The target is the SUF system FeS assembly protein of the NifU family.

Target sequence: MDDIYREQILEHARHPRNFGHLPAPTVIREERNPLCGDQIRLELAITDDVITDVRFSGRGCAISQASASLLTEAIKGMPVAAAKQFSKDDLLDLIGIPLAHNPTRLKCALLSLKALKAGLYGVSQMDEDM

Starting minibinder sequence: SERERIRAFLLEDIRRVQDRIARTERRQAAQPRGAALWELHKRLLRQFRAYLRMLKRQLREVEA

Folding the sequences together gives this model.
């Protein structure tokens, strides 16, 4: 196991970027891992098809927390179209630890991405006239 | 020996990083130049290539 990537995981778990809540989120999605009880809540502010701000919250293992920290750093400022194409491989490369052979840890690592995709593909157009 | 074990670890890490570079290059090539994902892949490649150079230096030190 690569000690450099392990140190990144621990650092992001201890000092998560974008942890918290937005004052007026456009999108809110919560996803849970029923196997371990991990829970990630993702909040996005979307203006003109750009993710202008993002926060995550919840609880979980170091891998799920660090993954959410890394994901939110990567997608902040990203056009929605690009965020929809952000892949599992992109996230796993940001994390750096090879998880493909560990299905339990892989599920933890991908929880925040699941929340992102559910939020982006499940977003209804907001009614501006109501 | 210890040196042989360290050399084997370094060779394995080099192989893994080279594979990650190849995969990331393919994903970057599938993106429009300058797009957000293209820029993400560019940053990842910079990190992987720097790490590969460090591993190769360590391998040369072990083999000296």
């Amino acid at each position: 196991m690569d000690d450099i990537y392990r140190e990144q995981i621990l650092e992001h778990a201890r000092h998560p970027r974008n942890f918290g809540h937005l004052p007026a989120p456009t999108v809110i999605r919560e996803e849970r891992n029923p196997l371990c009880g991990d829970q990630i809540r993702l909040e996005l502010a979307i203006t003109d098809d750009v993710i202008t701000d993002v926060r995550f919250s919840g609880r979980g293992c170091a891998i799920s927390q660090a993954s959410a920290s890394l994901l939110t750093e990567a997608i902040k400022g990203m056009p929605v179209a690009a965020a929809k194409q952000f892949s599992k491989d992109d996230l796993l490369d940001l994390i750096g630890i090879p998880l493909a052979h560990n299905p339990t840890r892989l599920k933890c690592a991908l929880l925040s991405l699941k929340a992102l995709k559910a939020g982006l593909y499940g977003v209804s157009q907001m009614d501006e006239d109501m | 020996s210890e040196r042989e074990r360290i050399r084997a670890f370094l060779l394995e890490d080099i192989r893994r990083v080279q594979d990650r570079i190849a995969r990331t290059e393919r994903r970057q090539a599938a993106q429009p130049r300058g797009a957000a994902l293209w820029e993400l892949h560019k940053r990842l490649l910079r990190q992987f290539r720097a790490y590969l150079r460090m591993l190769k230096r360590q391998l040369r030190e072990v083999e000296a």

Nothing was measured in the laboratory: all structures and effects on binding here are computed predictions.

## Step 1: Arg15

The binder's arginine 15, on helix 1, had no lasting contact with the target and was mutated to alanine. The predicted verdict was that this stabilized binding, and the variant became the running best. Ala15 made no contact either, but binder Arg20 now packed against target Asp93, and binder Gln31 hydrogen-bonded to target Gln85. The benefit was presumably indirect, perhaps reflecting alanine's preference for helices.

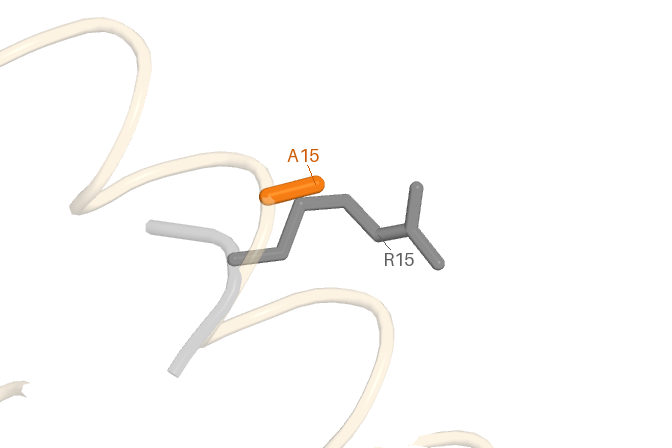
Arginine 15 to alanine, with the old side chain gray and the new one orange; target residues, blue in close-ups, are too distant to appear here. Only one of the repeated predictions is pictured each time, with dashes for its possible hydrogen bonds; the text counts only contacts that most of the models share.

## Step 2: Arg23

Arginine 23, another helix 1 residue without a regular target partner, was mutated to lysine. The variant showed poorer predicted binding than the running best and was dropped. Lys23 found no partner either. Binder Leu40 gained contact with target Leu94, but binder Arg20 and Thr24 lost their respective hydrogen bonds to the target's Gly96 backbone and Asp93, which may account for the decline.

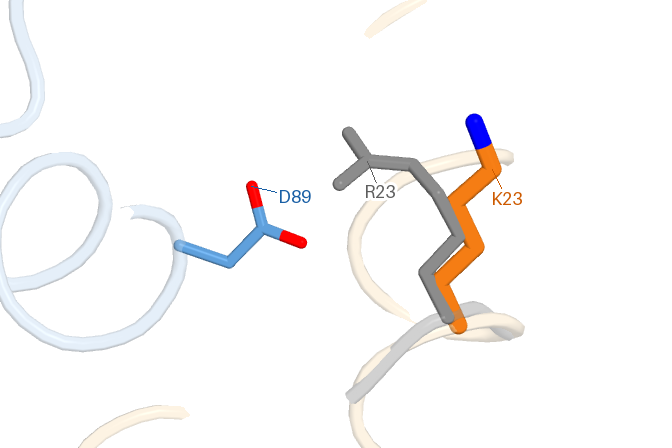
Arginine 23 to lysine, with target Asp89.

## Step 3: Leu37

Leucine 37, on the binder's helix 2, rested against target Ala82, Gln85 and Phe86, and was mutated to phenylalanine. For binding, this was predicted to be very harmful, so leucine stayed. The binder could no longer be placed reliably on the target. A rigid aromatic ring may be too bulky for the space leucine occupied.

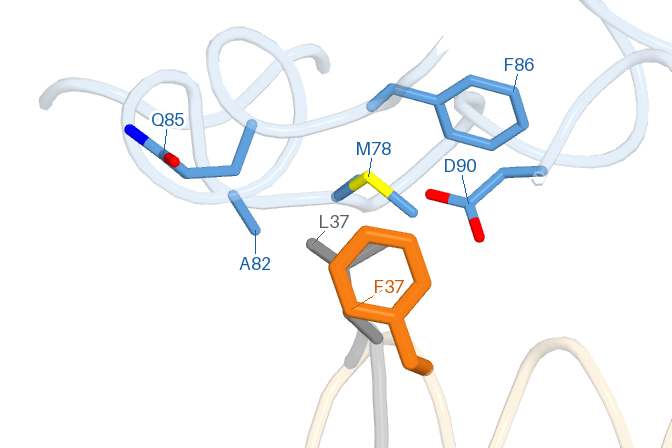
Leucine 37 to phenylalanine, with target Ala82, Gln85 and Phe86.

## Step 4: Leu37

Mutating leucine 37 to arginine put a charge where the binder had met target Ala82, Gln85 and Phe86. The variant was expected to bind about as well as the running best and was not adopted. It sat in a different pose, with Arg37 lying against target Gln85, hydrogen-bonding to its backbone and forming a salt bridge with target Asp90. These polar contacts may have compensated for leucine's packing.

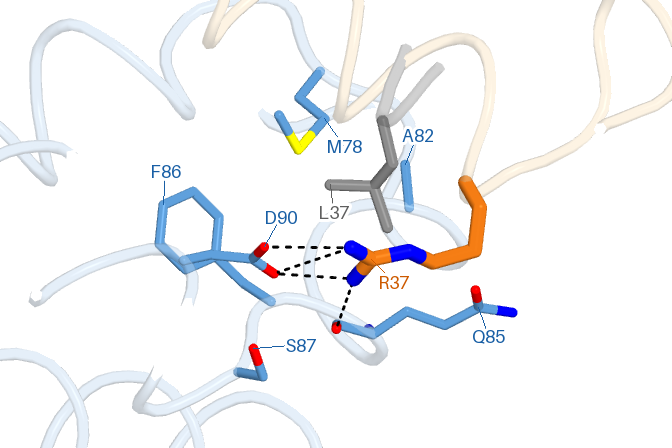
Leucine 37 to arginine, with target Ala82, Gln85, Phe86 and Asp90.

## Step 5: Leu37

Leucine 37 to glutamine offered the same target patch, Ala82, Gln85 and Phe86, a neutral polar side chain. Put simply, the binder was predicted to stick far less tightly, and the mutation was set aside. No dependable binding arrangement emerged. Glutamine probably gave up hydrophobic packing without supplying the salt bridge available to arginine.

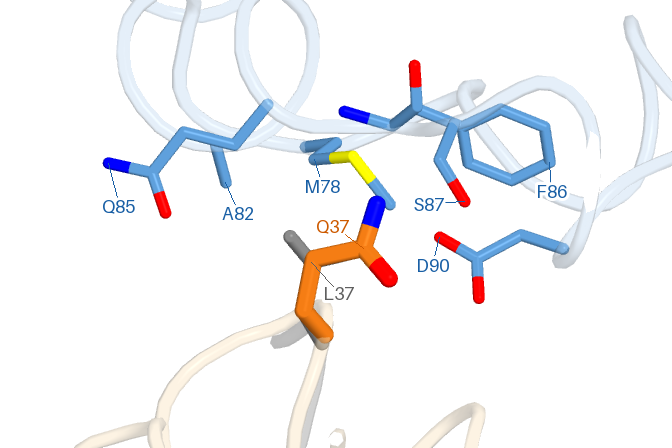
Leucine 37 to glutamine, overlaid on the earlier design's pose, with target Ala82, Gln85 and Phe86.

## Step 6: Leu37

Leucine 37 to methionine kept a hydrophobic binder residue at the contact with target Ala82, Gln85 and Phe86. The computed verdict was strongly destabilizing for binding, and leucine was retained. The binder's position was left uncertain. Hydrophobicity alone therefore seemed insufficient, and the original pose may depend on leucine's compact, branched shape.

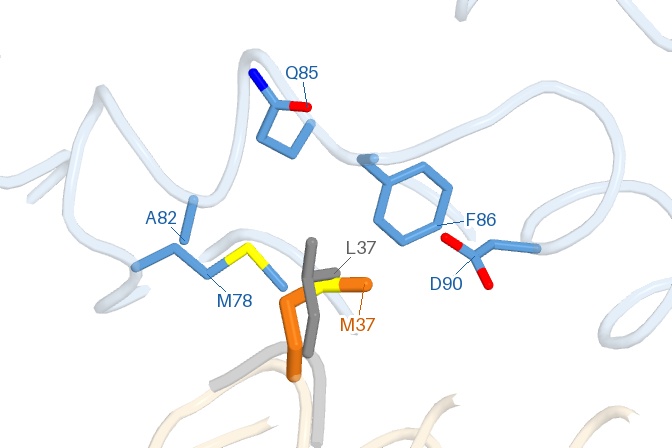
Leucine 37 to methionine, with target Met78, Ala82, Gln85 and Phe86.

## Step 7: Arg27

Arginine 27, on the binder's helix 1, lay against target Asp89 and formed salt bridges with Asp90 and Asp93. It was mutated to histidine. The variant showed much poorer predicted binding and was discarded. No trustworthy pose was found. Histidine is shorter and mostly uncharged at neutral pH, so it probably could not span this acidic cluster.

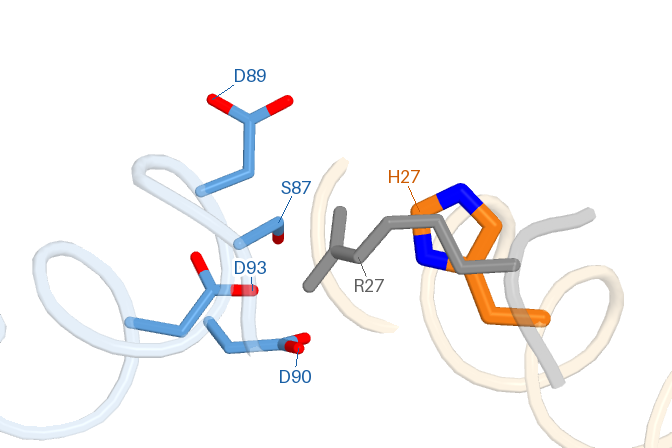
Arginine 27 to histidine, with target Asp89, Asp90 and Asp93.

## Step 8: His41

The binder's histidine 41, on helix 2, hydrogen-bonded to target Asp90 and was mutated to lysine. For modelled binding, the mutation was harmful, and histidine stayed. Lys41 formed a salt bridge with that aspartate, but binder Leu10 lost contact with target Met1, and binder Thr24 lost its hydrogen bond to target Asp93. Accommodating the longer side chain may have cost more elsewhere than the charge pair returned.

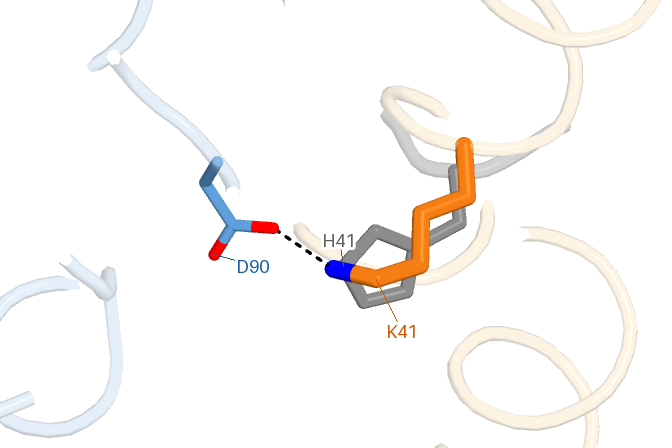
Histidine 41 to lysine, with target Asp90.

## Step 9: Arg20

Arginine 20 to lysine altered a helix 1 residue that packed and formed a salt bridge with target Asp93, while hydrogen-bonding to the target's Gly96 backbone. The variant was expected to bind worse than the running best and was not kept. Lys20 preserved the packing and hydrogen bond but lost the salt bridge, and binder Leu10 left target Met1. Arginine's broad guanidinium group seemed better able to serve both partners at once.

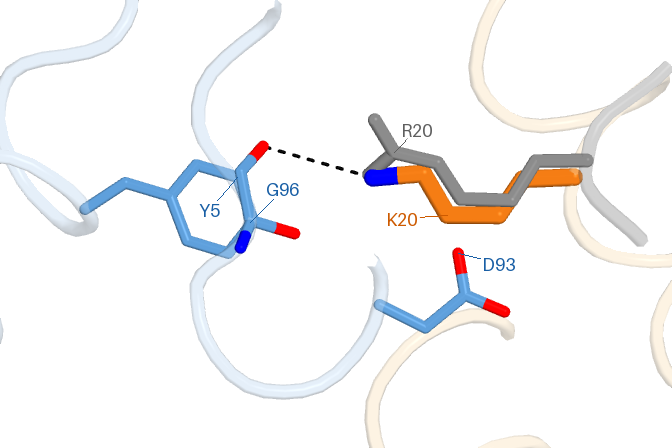
Arginine 20 to lysine, with target Tyr5, Asp93 and Gly96.

## Step 10: Arg27

Arginine 27 to tyrosine placed an aromatic ring where the binder had engaged target Asp89, Asp90 and Asp93. In short, the predicted grip on the target became far weaker, so arginine remained. The complex could not be modelled with confidence. Tyrosine can donate a hydrogen bond, but that was probably a poor substitute for a positive charge among carboxylates.

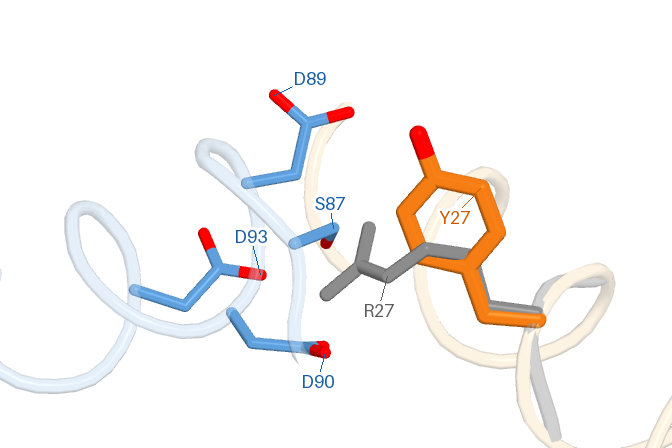
Arginine 27 to tyrosine, overlaid on the earlier design's pose, with target Asp89, Asp90 and Asp93.

## Step 11: Arg27

The binder's arginine 27 was next mutated to threonine, shortening the side chain that bridged target Asp90 and Asp93. The prediction classed this as strongly destabilizing for binding, and the running best stood. No convincing pose resulted. Threonine likely lacked both the reach and the charge, and its beta branching is also unfavorable in helices.

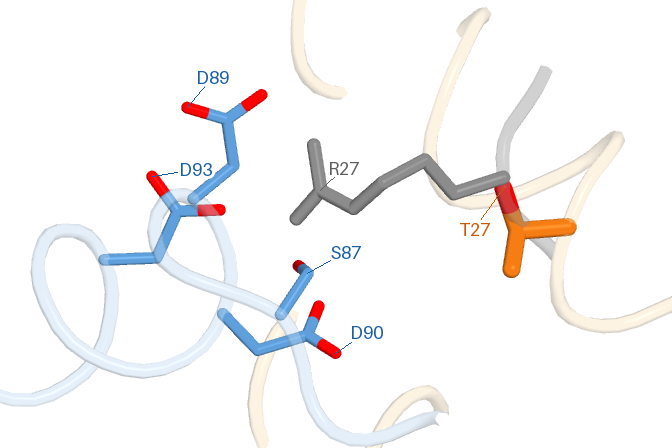
Arginine 27 to threonine, with target Ser87, Asp89, Asp90 and Asp93.

## Step 12: Phe48

Phenylalanine 48, on the binder's helix 2, leaned against target Asp93 and was mutated to tyrosine. The variant showed essentially unchanged predicted binding and was not carried forward. Tyr48 kept the contact and added a hydrogen bond to Asp93, while binder Leu40 reached target Leu94. However, binder Arg20 lost its packing against Asp93 and its bond to the target's Gly96 backbone, so gains and losses may have cancelled.

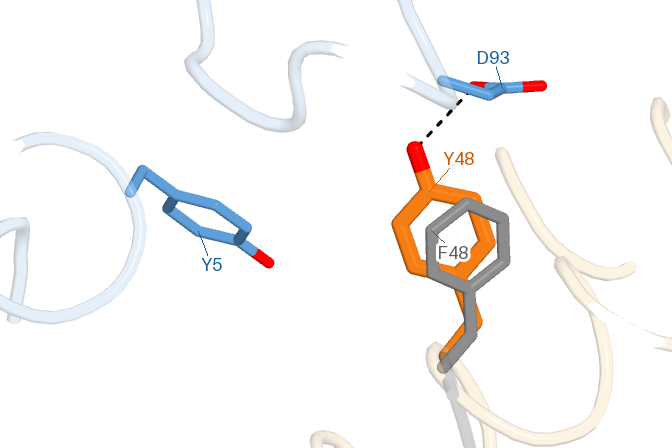
Phenylalanine 48 to tyrosine, with target Tyr5 and Asp93.

## Step 13: Arg23

The binder's arginine 23, which held no persistent target contact, was mutated to asparagine. For binding, this was predicted to be highly beneficial, and Asn23 joined Ala15 in the running best. Asn23 only grazed target Asp89, which does not explain so large a gain. Since lysine had fared worse, a shorter, neutral side chain may suit this position better than a long, positive one.

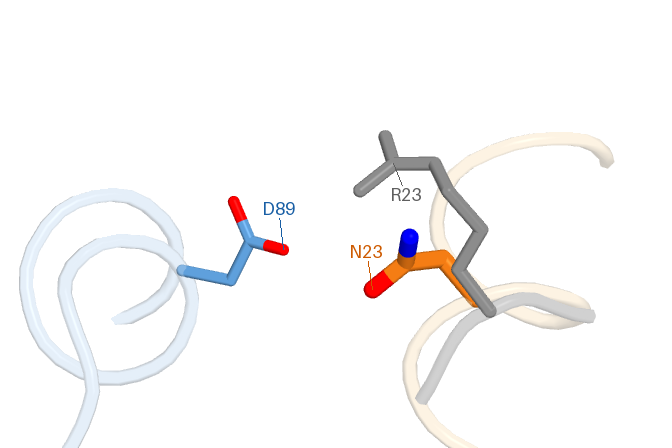
Arginine 23 to asparagine, with target Asp89.

## Step 14: Gln47

Glutamine 47, on the binder's helix 2, had no consistent target partner and was mutated to lysine. The variant was expected to bind about equally well, and glutamine was kept. Lys47 brushed target Gln8 and Leu94. Neither offers a complementary charge, and such light contact probably added little.

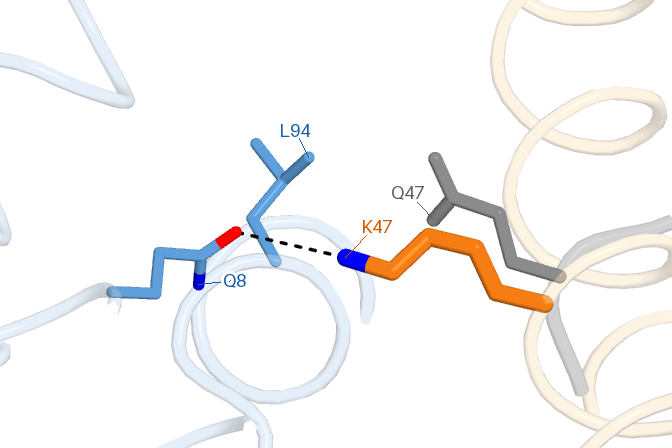
Glutamine 47 to lysine, with target Gln8 and Leu94.

## Step 15: Arg16

Arginine 16 to glutamate reversed the charge of a helix 1 residue with no stable hold on the target. In plain terms, the binder was predicted to stick much as before, and the mutation was not retained. Glu16 was likewise unengaged, and binder Asp13 lost contact with target Met1. The sign of the charge at position 16 seemed to matter little.

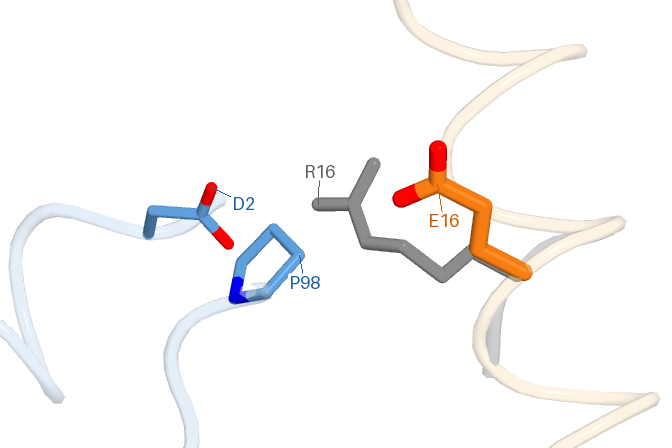
Arginine 16 to glutamate, with target Asp2 and Pro98.

## Step 16: Arg27

Arginine 27 to leucine made the binder's partner for target Asp89, Asp90 and Asp93 nonpolar. The computed verdict was a severe destabilization of binding, and arginine again stayed. The binder had no well-defined placement. Because leucine favors helices, the likelier cause was the loss of the salt bridges, a reading that also fits histidine, tyrosine and threonine.

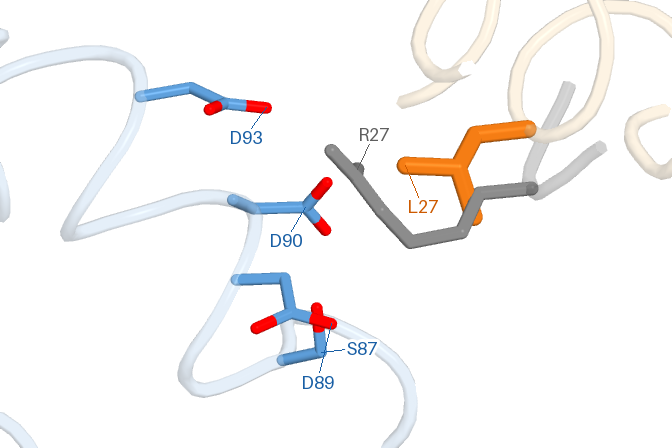
Arginine 27 to leucine, with target Asp89, Asp90 and Asp93.

## Step 17: Arg16

The binder's arginine 16, still without a lasting target contact, was mutated to phenylalanine. The variant showed much better predicted binding and became the running best. Phe16 settled against target Ile97 and Pro98. Binder Arg20 also gained a salt bridge with target Asp89, and binder Phe48 gained packing against target Tyr5 and Gly96, while binder Asp13 left target Met1. The ring probably covered a hydrophobic stretch of loop that neither arginine nor glutamate had used.

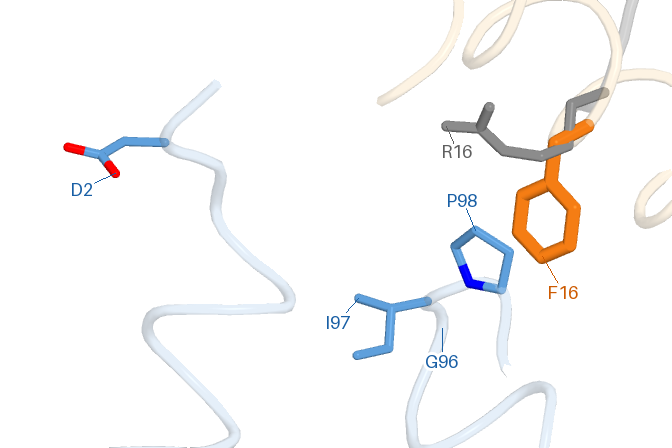
Arginine 16 to phenylalanine, with target Gly96, Ile97 and Pro98.

## The resulting design

The best design overall combined arginine 15 to alanine, arginine 16 to phenylalanine and arginine 23 to asparagine. It was predicted to bind far better than the start, with a confidently modelled interface.

Final sequence: SERERIRAFLLEDIAFVQDRIANTERRQAAQPRGAALWELHKRLLRQFRAYLRMLKRQLREVEA

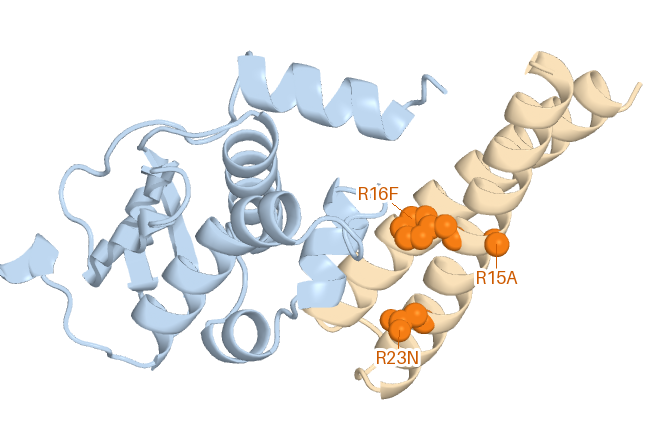
The whole final complex, with the target pale blue, the binder pale orange and the side chains that differ from the start as orange spheres.

## What the target wants from a binder

The predictions favor arginines at binder positions 20 and 27, facing the target's Asp89, Asp90 and Asp93. Hydrogen bonds supported them, from binder Thr24, Gln31 and His41 to target Asp93, Gln85 and Asp90 respectively.

Around that charged center, the predictions favor well-fitted hydrophobic side chains: phenylalanine at binder position 16 against target Ile97 and Pro98, and leucine at 37 against target Ala82, Gln85 and Phe86. Binder Phe48 packed against target Tyr5, Asp93 and Gly96. Binder Leu40 and Leu44 covered the target between Phe86 and Leu94, and binder Leu10 and Tyr51 met its N-terminal end, though these positions were never varied. At the margins, alanine at binder position 15 and asparagine at 23 were preferred to arginine, for reasons the contacts left unclear.

The predictions argue most strongly against an uncharged residue at binder position 27 and against phenylalanine, methionine or glutamine at 37, where arginine was tolerated only with a changed pose. They also disfavor lysine at 20, 23 and 41, suggesting that even beside an acidic surface, positive charge needs a suitable shape and placement.